# Nanobody design against a DUF2750 domain-containing protein

The target was a DUF2750 domain-containing protein from Alteromonadaceae.

Target sequence: MSQVEIIENEFCLQVAANQKLWTIQDEKGIPAPENSEKIRSMPFWSSHELAQAYISNASGYQAFQPLEIDWAVFAEKWAQGIHHDGLCVGLNWLAEQETNVDIEVAELVEKIKAAIKAKDAS

Starting nanobody, numbered sequentially along the chain: EVQLVESGGGLVQPGGSLRLSCAASGGTRSLDRWGWFRQAPGKEREFVAAILGVDGSTAYADSVKGRFTISADNSKNTAYLQMNSLKPEDTAVYYCAKSYLDDPPDWGQGTLVTVSS

The two are predicted to dock like this:
Amino acid sequence: MSQVEIIENEFCLQVAANQKLWTIQDEKGIPAPENSEKIRSMPFWSSHELAQAYISNASGYQAFQPLEIDWAVFAEKWAQGIHHDGLCVGLNWLAEQETNVDIEVAELVEKIKAAIKAKDAS
Amino acid sequence: EVQLVESGGGLVQPGGSLRLSCAASGGTRSLDRWGWFRQAPGKEREFVAAILGVDGSTAYADSVKGRFTISADNSKNTAYLQMNSLKPEDTAVYYCAKSYLDDPPDWGQGTLVTVSS
């Protein structure tokens, strides 16, 4: 299993368990820097603690605060908006890592739905 | 570039209310965010309130929580700031901003609010 697949699976399992995910914002907005392929990527975290760790450790991010989003709201509203605007989604970015995992939002939603179904079947 | 036009400023007594409006030209992106900022004489521009278009979530400066309410009407491409229980300390030029993610905001020209006896 690749490093990318491990990060994606862990993200999806945590969101399926918690029914929540987090991005970050400050008074000026929500960051979406370009990734290595020059596509803007909006970062999300599968726990409040992971989002807070990024805020605390990433240069220039100390004024940000975690923004909690219910999974249902993400799937119904945010995912459509992210897709319409041509953005990728970043998964559990770590401060000081240059290569972070990004994913297409439609693919992420399908993976989280699959994780929820698997959880419910056990 | 988006053009923003604020309106609704004026002179009001302490304890009074005002409703500011900000109409934007151009289209709306799903993740557009509206903001209200204010600048008192001799001070830097400060954050007042924001609303995220995609899900309607809001944020407020501590100094205005419970007194001010931001809202938006996406069909009219317009944001509002309802200001209640106004204090002399709220006197400022109020600016509307519209931003997309971490891009630099588009700014309106401002509308003056004066709270005085």
């Amino acid at each position: 299993m690749s490093q990318v697949e491990i990060i994606e699976n862990e993200f999806c399992l945590q969101v399926a368990a918690n029914q929540k995910l987090w991005t970050i914002q400050d008074e000026k907005g929500i960051p979406a820097p370009e990734n290595s392929e020059k596509i803007r990527s909006m970062p999300f975290w599968s726990s409040h603690e992971l989002a807070q760790a990024y805020i605390s450790n990433a240069s220039g991010y100390q004024a940000f605060q975690p923004l909690e989003i219910d999974w249902a709201v993400f799937a119904e509203k945010w995912a459509q908006g992210i897709h319409h605007d041509g953005l990728c989604v970043g998964l559990n970015w770590l401060a000081e890592q240059e290569t972070n995992v990004d994913i297409e939002v439609a693919e992420l939603v399908e993976k989280i739905k699959a994780a929820i179904k698997a959880k419910d079947a056990s | 570039e988006v053009q923003l036009v604020e309106s609704g400023g004026g002179l009001v007594q302490p304890g009074g209310s005002l409703r500011l409006s900000c109409a934007a030209s151009g289209g709306t992106r799903s993740l557009d965010r509206w903001g209200w900022f204010r600048q008192a004489p001799g001070k830097e521009r400060e954050f007042v309130a924001a609303i995220l278009g995609v899900d309607g979530s809001t944020a407020y400066a501590d100094s205005v929580k419970g007194r001010f309410t931001i809202s938006a009407d996406n069909s009219k491409n317009t944001a509002y700031l309802q200001m209640n229980s106004l204090k002399p300390e709220d006197t400022a030029v109020y600016y509307c901003a519209k931003s997309y993610l971490d891009d630099p905001p588009d700014w309106g020209q401002g509308t003056l609010v004066t709270v005085s006896s």

All structures and outcomes described here were predicted by computation, and none was measured.

## Round 1

Leu31→Glu, Leu52→Met, Ser99→Pro and Tyr100→Phe made a far poorer predicted binder than the starting nanobody, which remained the template. The variant could not be placed reliably. In the template, Leu31 of CDR1 lay against the target's Met42, Trp78 and Ile82, while Tyr100 of CDR3 hydrogen-bonded to target Asp85. A charge in that hydrophobic patch and the missing hydroxyl were both plausible liabilities, but their effects could not be separated.

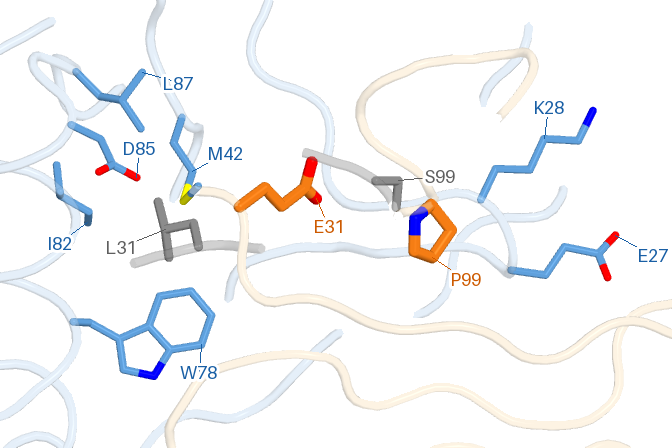
Leu31→Glu and Ser99→Pro laid onto the earlier pose near target Lys28, Met42 and Trp78, with old side chains gray, new ones orange and target residues blue. Each close-up shows one of several predicted models, with close polar atoms joined by dashes; some don't hold up in repeat predictions, and the text doesn't count them.

## Round 2

With Leu31→Phe, Arg33→Tyr, Asp55→Ser and Tyr100→Leu, the design ranked far worse, and no dependable complex emerged. Three of the replaced side chains had made hydrogen bonds to the target: Arg33 to the backbone of Asp26 and Glu27, Asp55 to Trp78, and Tyr100 to Asp85. Disturbing them together may have been too costly.

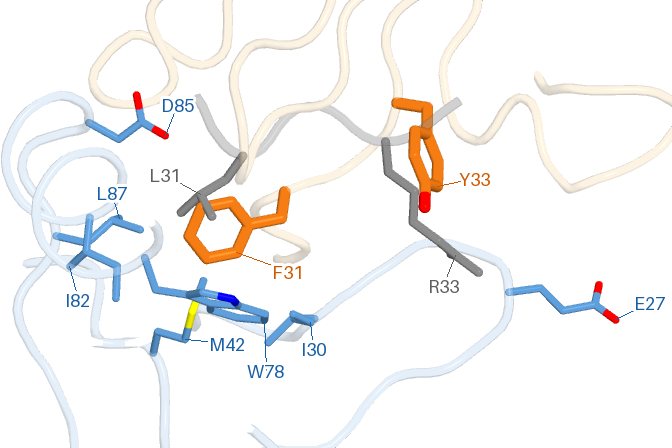
Leu31→Phe and Arg33→Tyr, with target Glu27, Met42, Trp78 and Ile82.

## Round 3

Leu101→Ser alone made predicted binding much weaker. This CDR3 leucine had rested against the target's Ala32, Arg40 and Leu87, and with serine the model found no convincing arrangement. A small polar side chain probably could not substitute for that nonpolar cover.

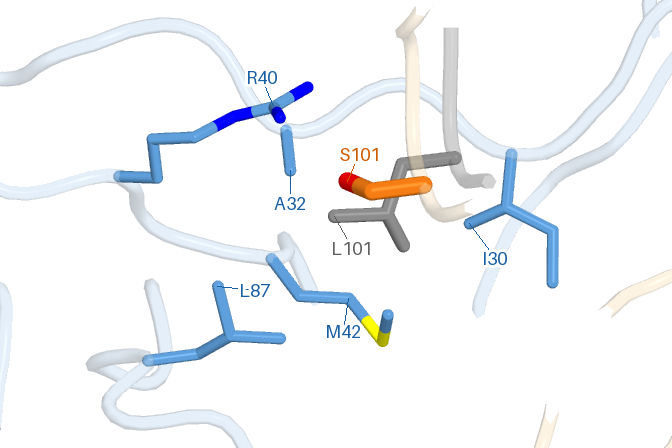
Leu101→Ser laid onto the earlier pose, beside target Ala32, Arg40 and Leu87.

## Round 4

Ser99→Ala in CDR3 gave a better predicted binder, which became the template. Serine had only grazed target Lys28, and alanine made no persistent contact, so the contacts did not explain the gain.

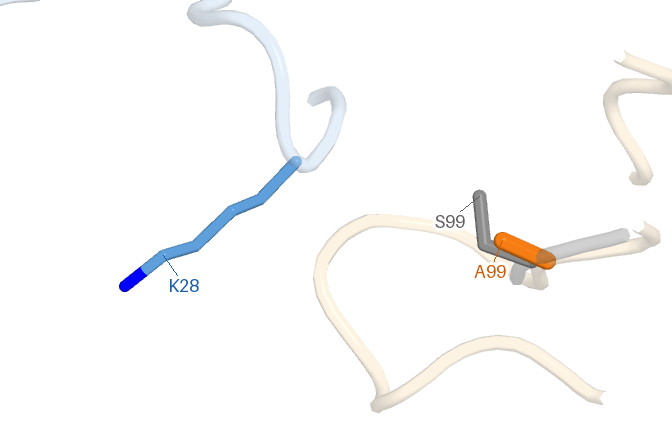
Ser99→Ala near target Lys28.

## Round 5

Arg29→Phe, Ser30→Phe, Leu101→Ala and Asp102→Asn left the ranking about level and were not kept. In CDR1, Phe29 met target Asp85, while Phe30 spread over the target helix at Gln80, Gly81 and His84. In CDR3, Ala101 lost leucine's packing but made a backbone hydrogen bond to target Arg40. Asn102 traded the salt bridge with Arg40 for hydrogen bonds to target Asp26, Lys28 and Gly29. Gains and losses may have cancelled.

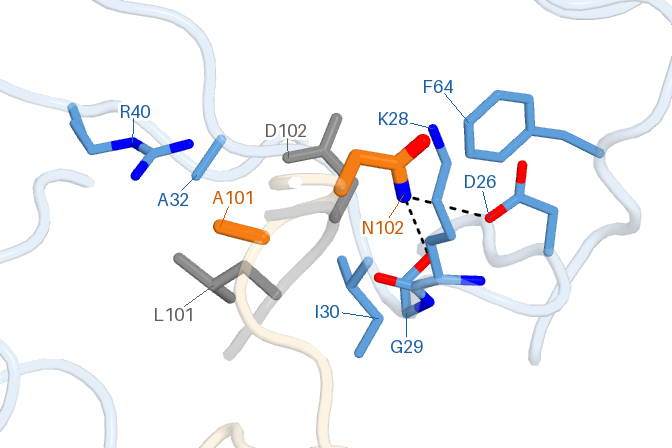
Asp102→Asn and Leu101→Ala, with target Asp26, Lys28, Ala32 and Arg40.

## Round 6

The modelled interface deteriorated sharply with Arg29→Ile, Leu31→Tyr, Leu101→Phe and Asp103→Glu, leaving no trustworthy binding geometry. Both leucines had occupied largely nonpolar sites, and Asp103 had paired with target Arg40. Two aromatic rings introduced together might have crowded the interface, although no single replacement could be blamed.

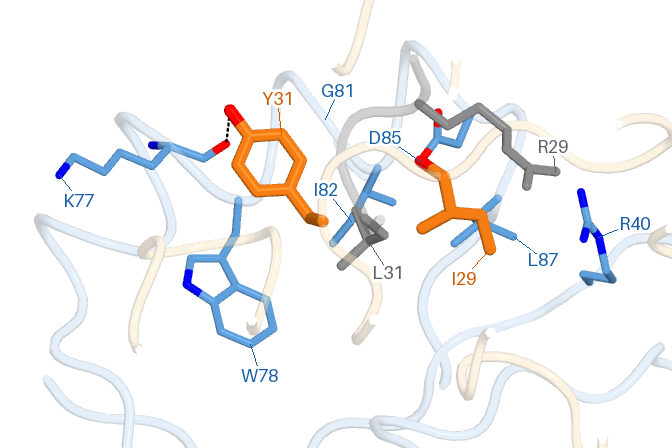
Leu31→Tyr and Arg29→Ile, with target Trp78, Ile82 and Asp85.

## Round 7

Predicted binding was stronger with Arg29→His and Asp102→Ile, and both entered the template. His29 settled against target Asp85, which arginine had only brushed. Ile102 gave up the salt bridge to target Arg40 but kept the backbone hydrogen bond to Ile30, and its packing extended from the target's Ile30 and Pro31 to Lys28, Gly29 and Phe64. Binder Leu101 lost contact with target Leu87. The charge at position 102 thus appeared dispensable, though either replacement could have supplied the gain.

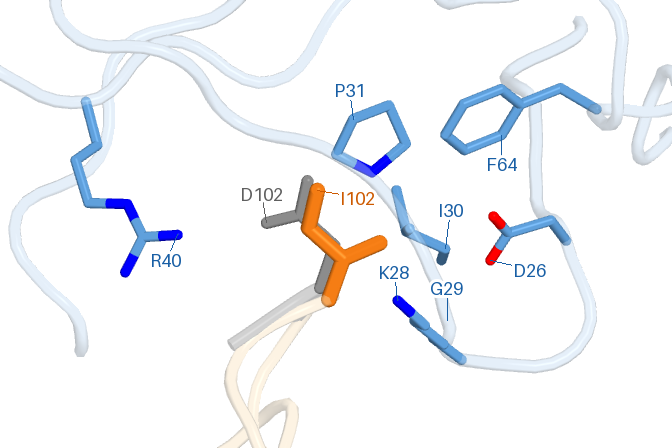
Asp102→Ile among target Ile30, Pro31, Arg40 and Phe64.

## Round 8

Asp55→Tyr in CDR2 ranked far worse. The ring reached the target's Val73 and Trp78, but aspartate's hydrogen bond to Trp78 disappeared. Binder Leu31 also left target Met42 and Trp78 and picked up Gly81. A short acceptor for the indole NH seemed to suit this site better than added bulk.

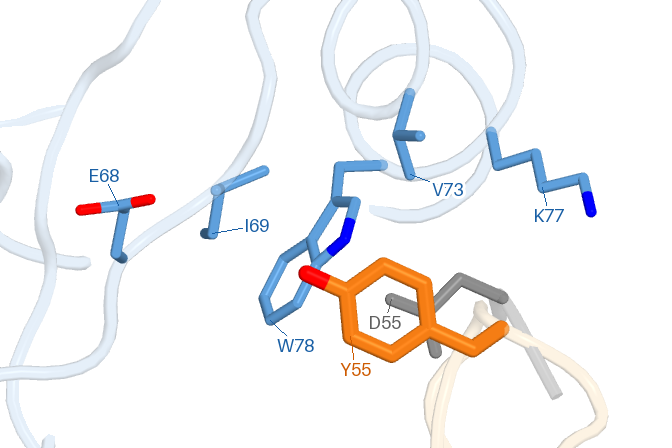
Asp55→Tyr beside target Val73, Lys77 and Trp78.

## Round 9

Leu31→Phe with Arg33→Lys left predicted binding essentially unchanged, so the template stood. Phe31 kept leucine's contacts and added target Ile30 and Gly81. Lys33, however, only skimmed the target loop where arginine had hydrogen-bonded to the Lys28 backbone, and binder Leu101 lost target Ala32. The broader packing brought no net benefit in this setting.

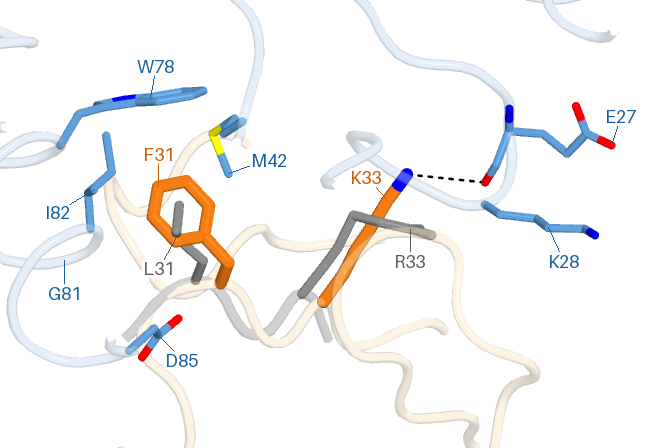
Leu31→Phe and Arg33→Lys, with target Lys28, Met42, Trp78 and Gly81.

## Round 10

Ser30→Lys and Asp55→Glu produced a much poorer predicted binder, whose position on the target was uncertain. Ser30 had sat against target Gly81 and hydrogen-bonded to His84, while Asp55 had bonded to target Trp78. Both replacements lengthened a short polar side chain, and either could have spoiled a close fit.

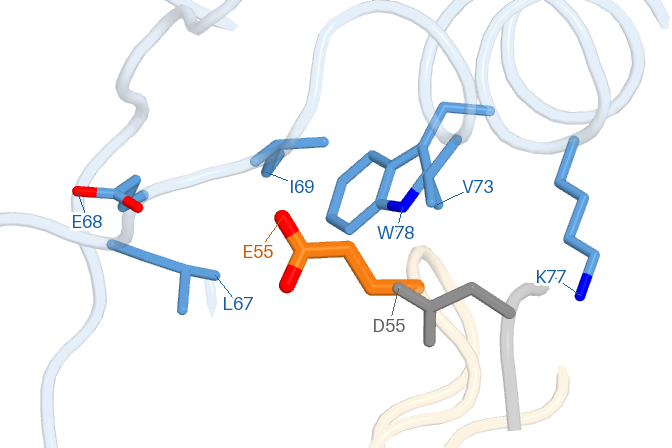
Asp55→Glu laid onto the earlier pose, near target Val73, Lys77 and Trp78.

## Round 11

Arg33→Lys on its own ranked about the same and was not adopted. The hydrogen bond to the target's Lys28 backbone gave way to glancing contacts from Gln25 to Gly29. That bond apparently mattered little, at least while a positive charge remained beside this acidic stretch.

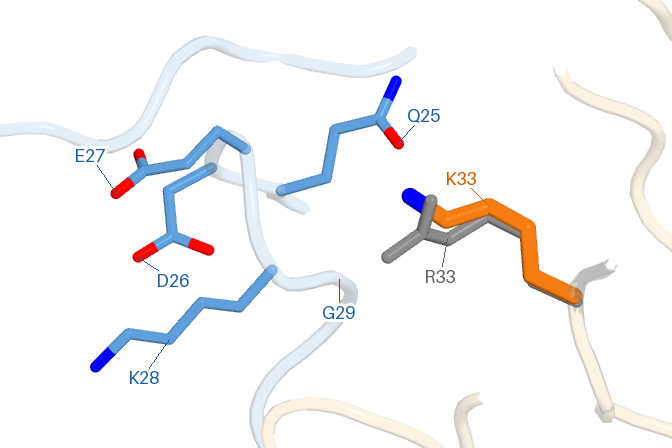
Arg33→Lys alongside target residues Gln25 to Gly29.

## Round 12

Val54→Phe in CDR2 weakened predicted binding greatly. Phenylalanine touched target Trp78 as valine had, but binder Leu31 and Leu52 both lost that tryptophan, and Leu31 also lost target Met42. New CDR1 contacts with target Gly81 and His84 did not compensate. The larger ring probably displaced its neighbours from their shared hydrophobic site.

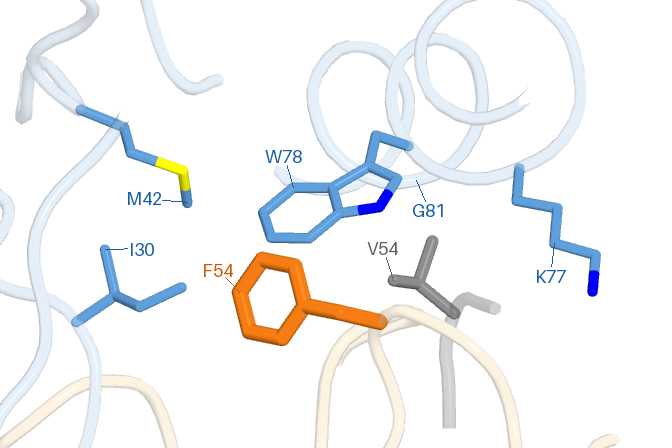
Val54→Phe, with target Met42, Lys77 and Trp78.

## Round 13

The modelled interface improved with Leu31→Phe, Arg33→Lys, Ala99→Ser and Ile102→Asn, and all four were carried forward. Phe31 added target Ile30, Gly81 and Leu87 to leucine's contacts. Lys33 hydrogen-bonded to the target's Gln25 and Glu27 backbone, while the restored Ser99 took over arginine's bond to the Lys28 backbone. Asn102 packed less widely than isoleucine but kept the backbone bond to target Ile30. Binder Leu101 regained target Leu87, and binder Pro105 met Lys28.

The first two replacements had been neutral together in round 9, so the gain seemed to require one or both CDR3 changes, perhaps acting in concert with CDR1.

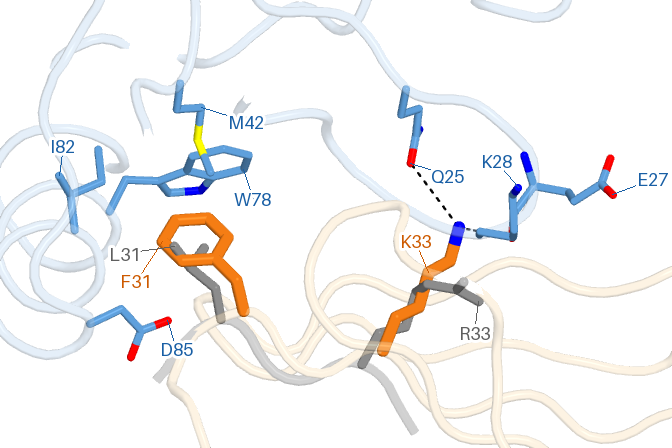
Leu31→Phe and Arg33→Lys, with target Gln25, Glu27, Met42 and Trp78.

## Round 14

His29→Leu, Phe31→Leu, Lys33→Ile and Ser99→Tyr ranked far worse than the new template. Leu29 still met target Asp85, but Leu31 covered less of the hydrophobic patch. Ile33 could not make lysine's hydrogen bonds, and Tyr99 leaned on target Lys28 without bonding to its backbone. Binder Asn102 and Pro105 also lost contacts with that loop. The lost polar interactions were a likely contributor, though they were not tested separately.

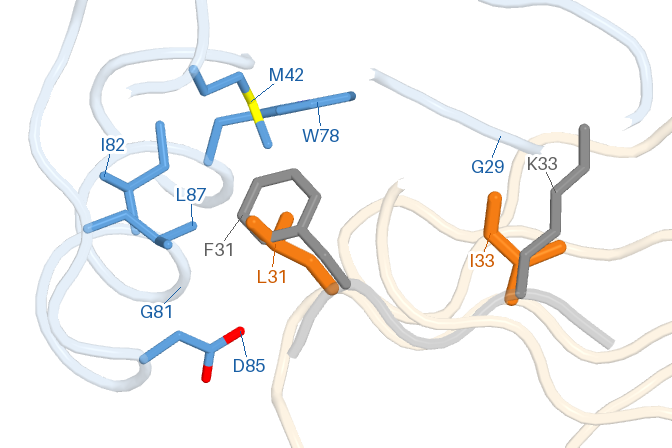
Phe31→Leu and Lys33→Ile, with target Gly29, Met42, Trp78 and Leu87.

## Round 15

Asp55→Gly made a far poorer predicted binder. Without a side chain, this position lost both its hydrogen bond to target Trp78 and its packing against Lys77 and Trp78. Binder Phe31 also lost target Ile30, and binder Lys33 switched hydrogen-bond partners. Together with the tyrosine result, this suggested a specific need for aspartate's bond to the indole.

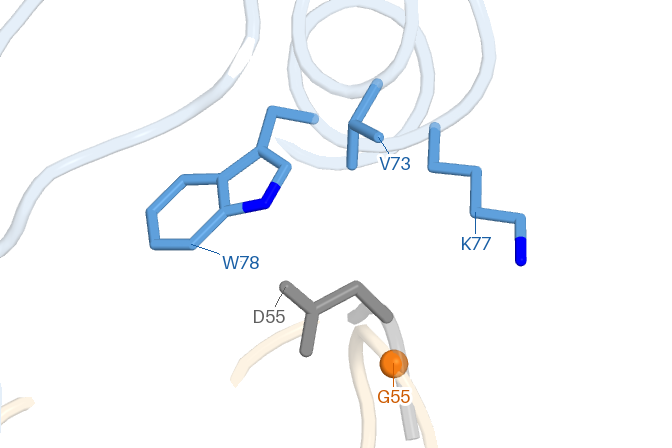
Asp55→Gly near target Val73, Lys77 and Trp78.

## Round 16

Predicted binding was weaker after Tyr100→Arg. Tyrosine had lain against target Asp85 and hydrogen-bonded to it. Arginine did not pair with that carboxylate and instead ended up near target Arg40, where the two positive charges presumably repelled each other.

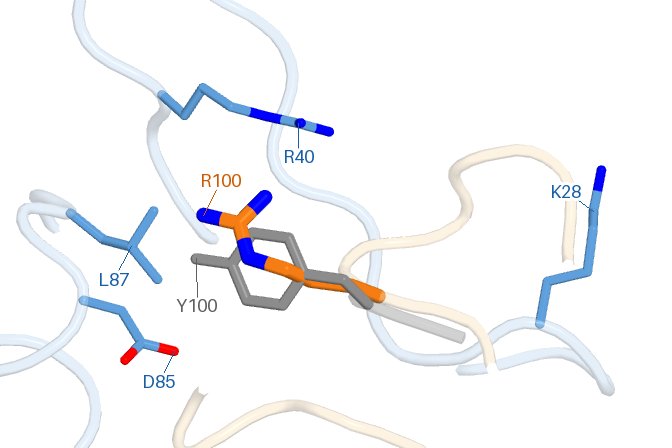
Tyr100→Arg, with target Arg40 and Asp85.

## Round 17

Val54→Ala caused a large deterioration of the modelled interface. Alanine no longer reached target Trp78, and the nanobody shifted. Binder Leu52 lost Trp78 too, while Lys33 lost its bonds to target Gln25 and Glu27. Valine's two methyl groups seemed to help seat the whole binder.

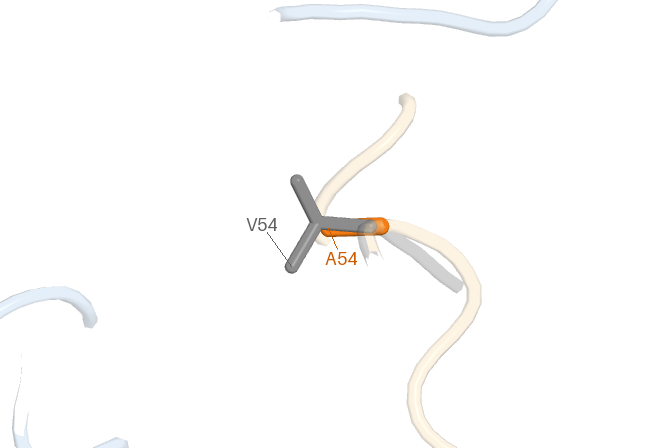
Val54→Ala with the old binder laid onto the new pose, and no target residue close enough to be drawn.

## Round 18

Val54→Tyr ranked worse. The ring maintained contact with target Trp78, but binder Phe31 lost target Ile30 and Leu87, and binder Lys33 lost its bond to Gln25. As with phenylalanine, extra bulk here appeared to keep the local contact at the expense of others.

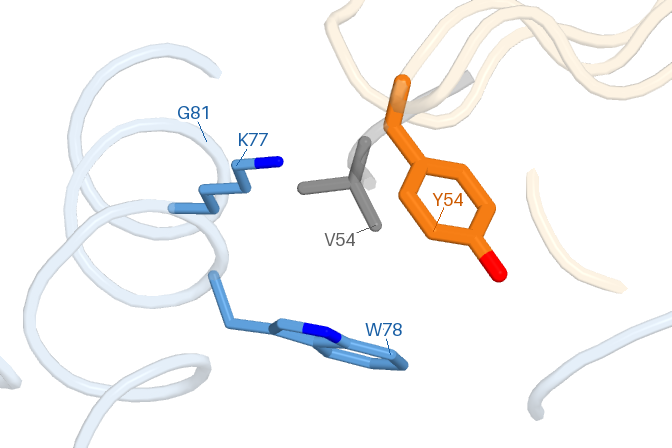
Val54→Tyr beside target Lys77, Trp78 and Gly81.

## Round 19

Asp103→Glu in CDR3 made no appreciable difference to predicted binding and was not retained. Both acids formed a salt bridge with target Arg40, whose flexible side chain could presumably accommodate the extra methylene.

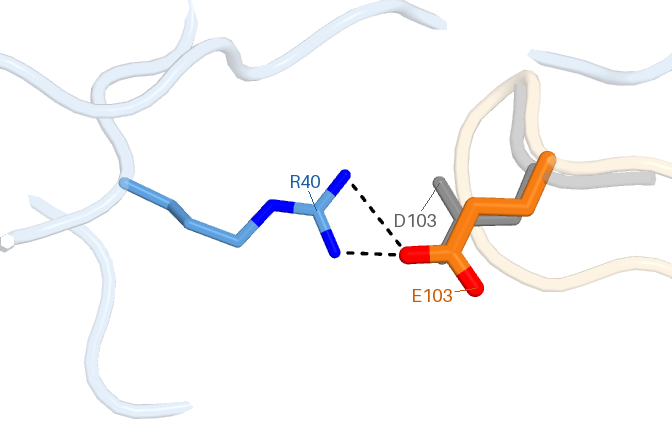
Asp103→Glu with target Arg40.

## The final design

The template from round 13 was the best overall, ranking far better than the start and giving a confidently predicted interface. Its net replacements were Arg29→His, Leu31→Phe, Arg33→Lys and Asp102→Asn, since position 99 had returned to serine.

Final sequence: EVQLVESGGGLVQPGGSLRLSCAASGGTHSFDKWGWFRQAPGKEREFVAAILGVDGSTAYADSVKGRFTISADNSKNTAYLQMNSLKPEDTAVYYCAKSYLNDPPDWGQGTLVTVSS

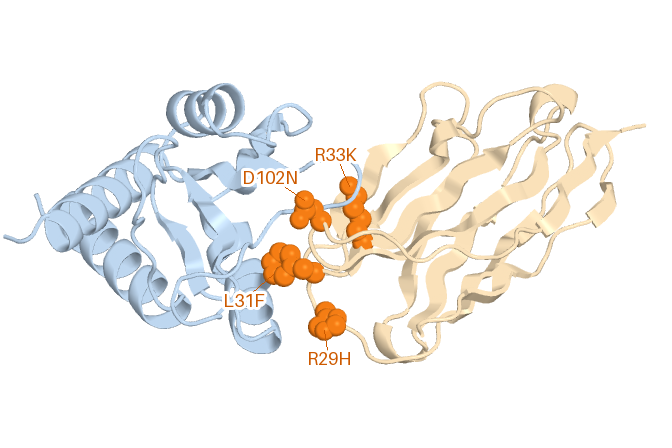
The whole final complex, with the target pale blue, the binder pale orange and side chains that differ from the start as orange spheres.

## What the predictions favored

The predictions favored a closely fitted hydrophobic cluster around the target's Trp78, Met42 and Ile82. Binder position 31 accepted leucine or phenylalanine, the latter covering more surface, with Leu52 alongside. Position 54 did best as valine, since both smaller and aromatic side chains ranked worse. Position 55 favored aspartate, hydrogen-bonded to Trp78, and every variant that replaced it ranked far worse.

Near target Asp85, the best design used His29, a small polar Ser30 and the hydrogen-bonding Tyr100. Near target Arg40, it used a nonpolar Leu101 and an acid of either length at 103. Along the target's Gln25 to Pro31 stretch, the favored combination was the hydrogen-bond donors Lys33 and Ser99 with an uncharged residue at 102 that kept the backbone bond to target Ile30.

The changes to avoid, by these predictions, were resizing binder Val54, replacing Asp55, putting serine at 101, and bringing a positive charge at 100 close to target Arg40. Glutamate and tyrosine at 31 were also suspect, although both were tried only alongside other replacements.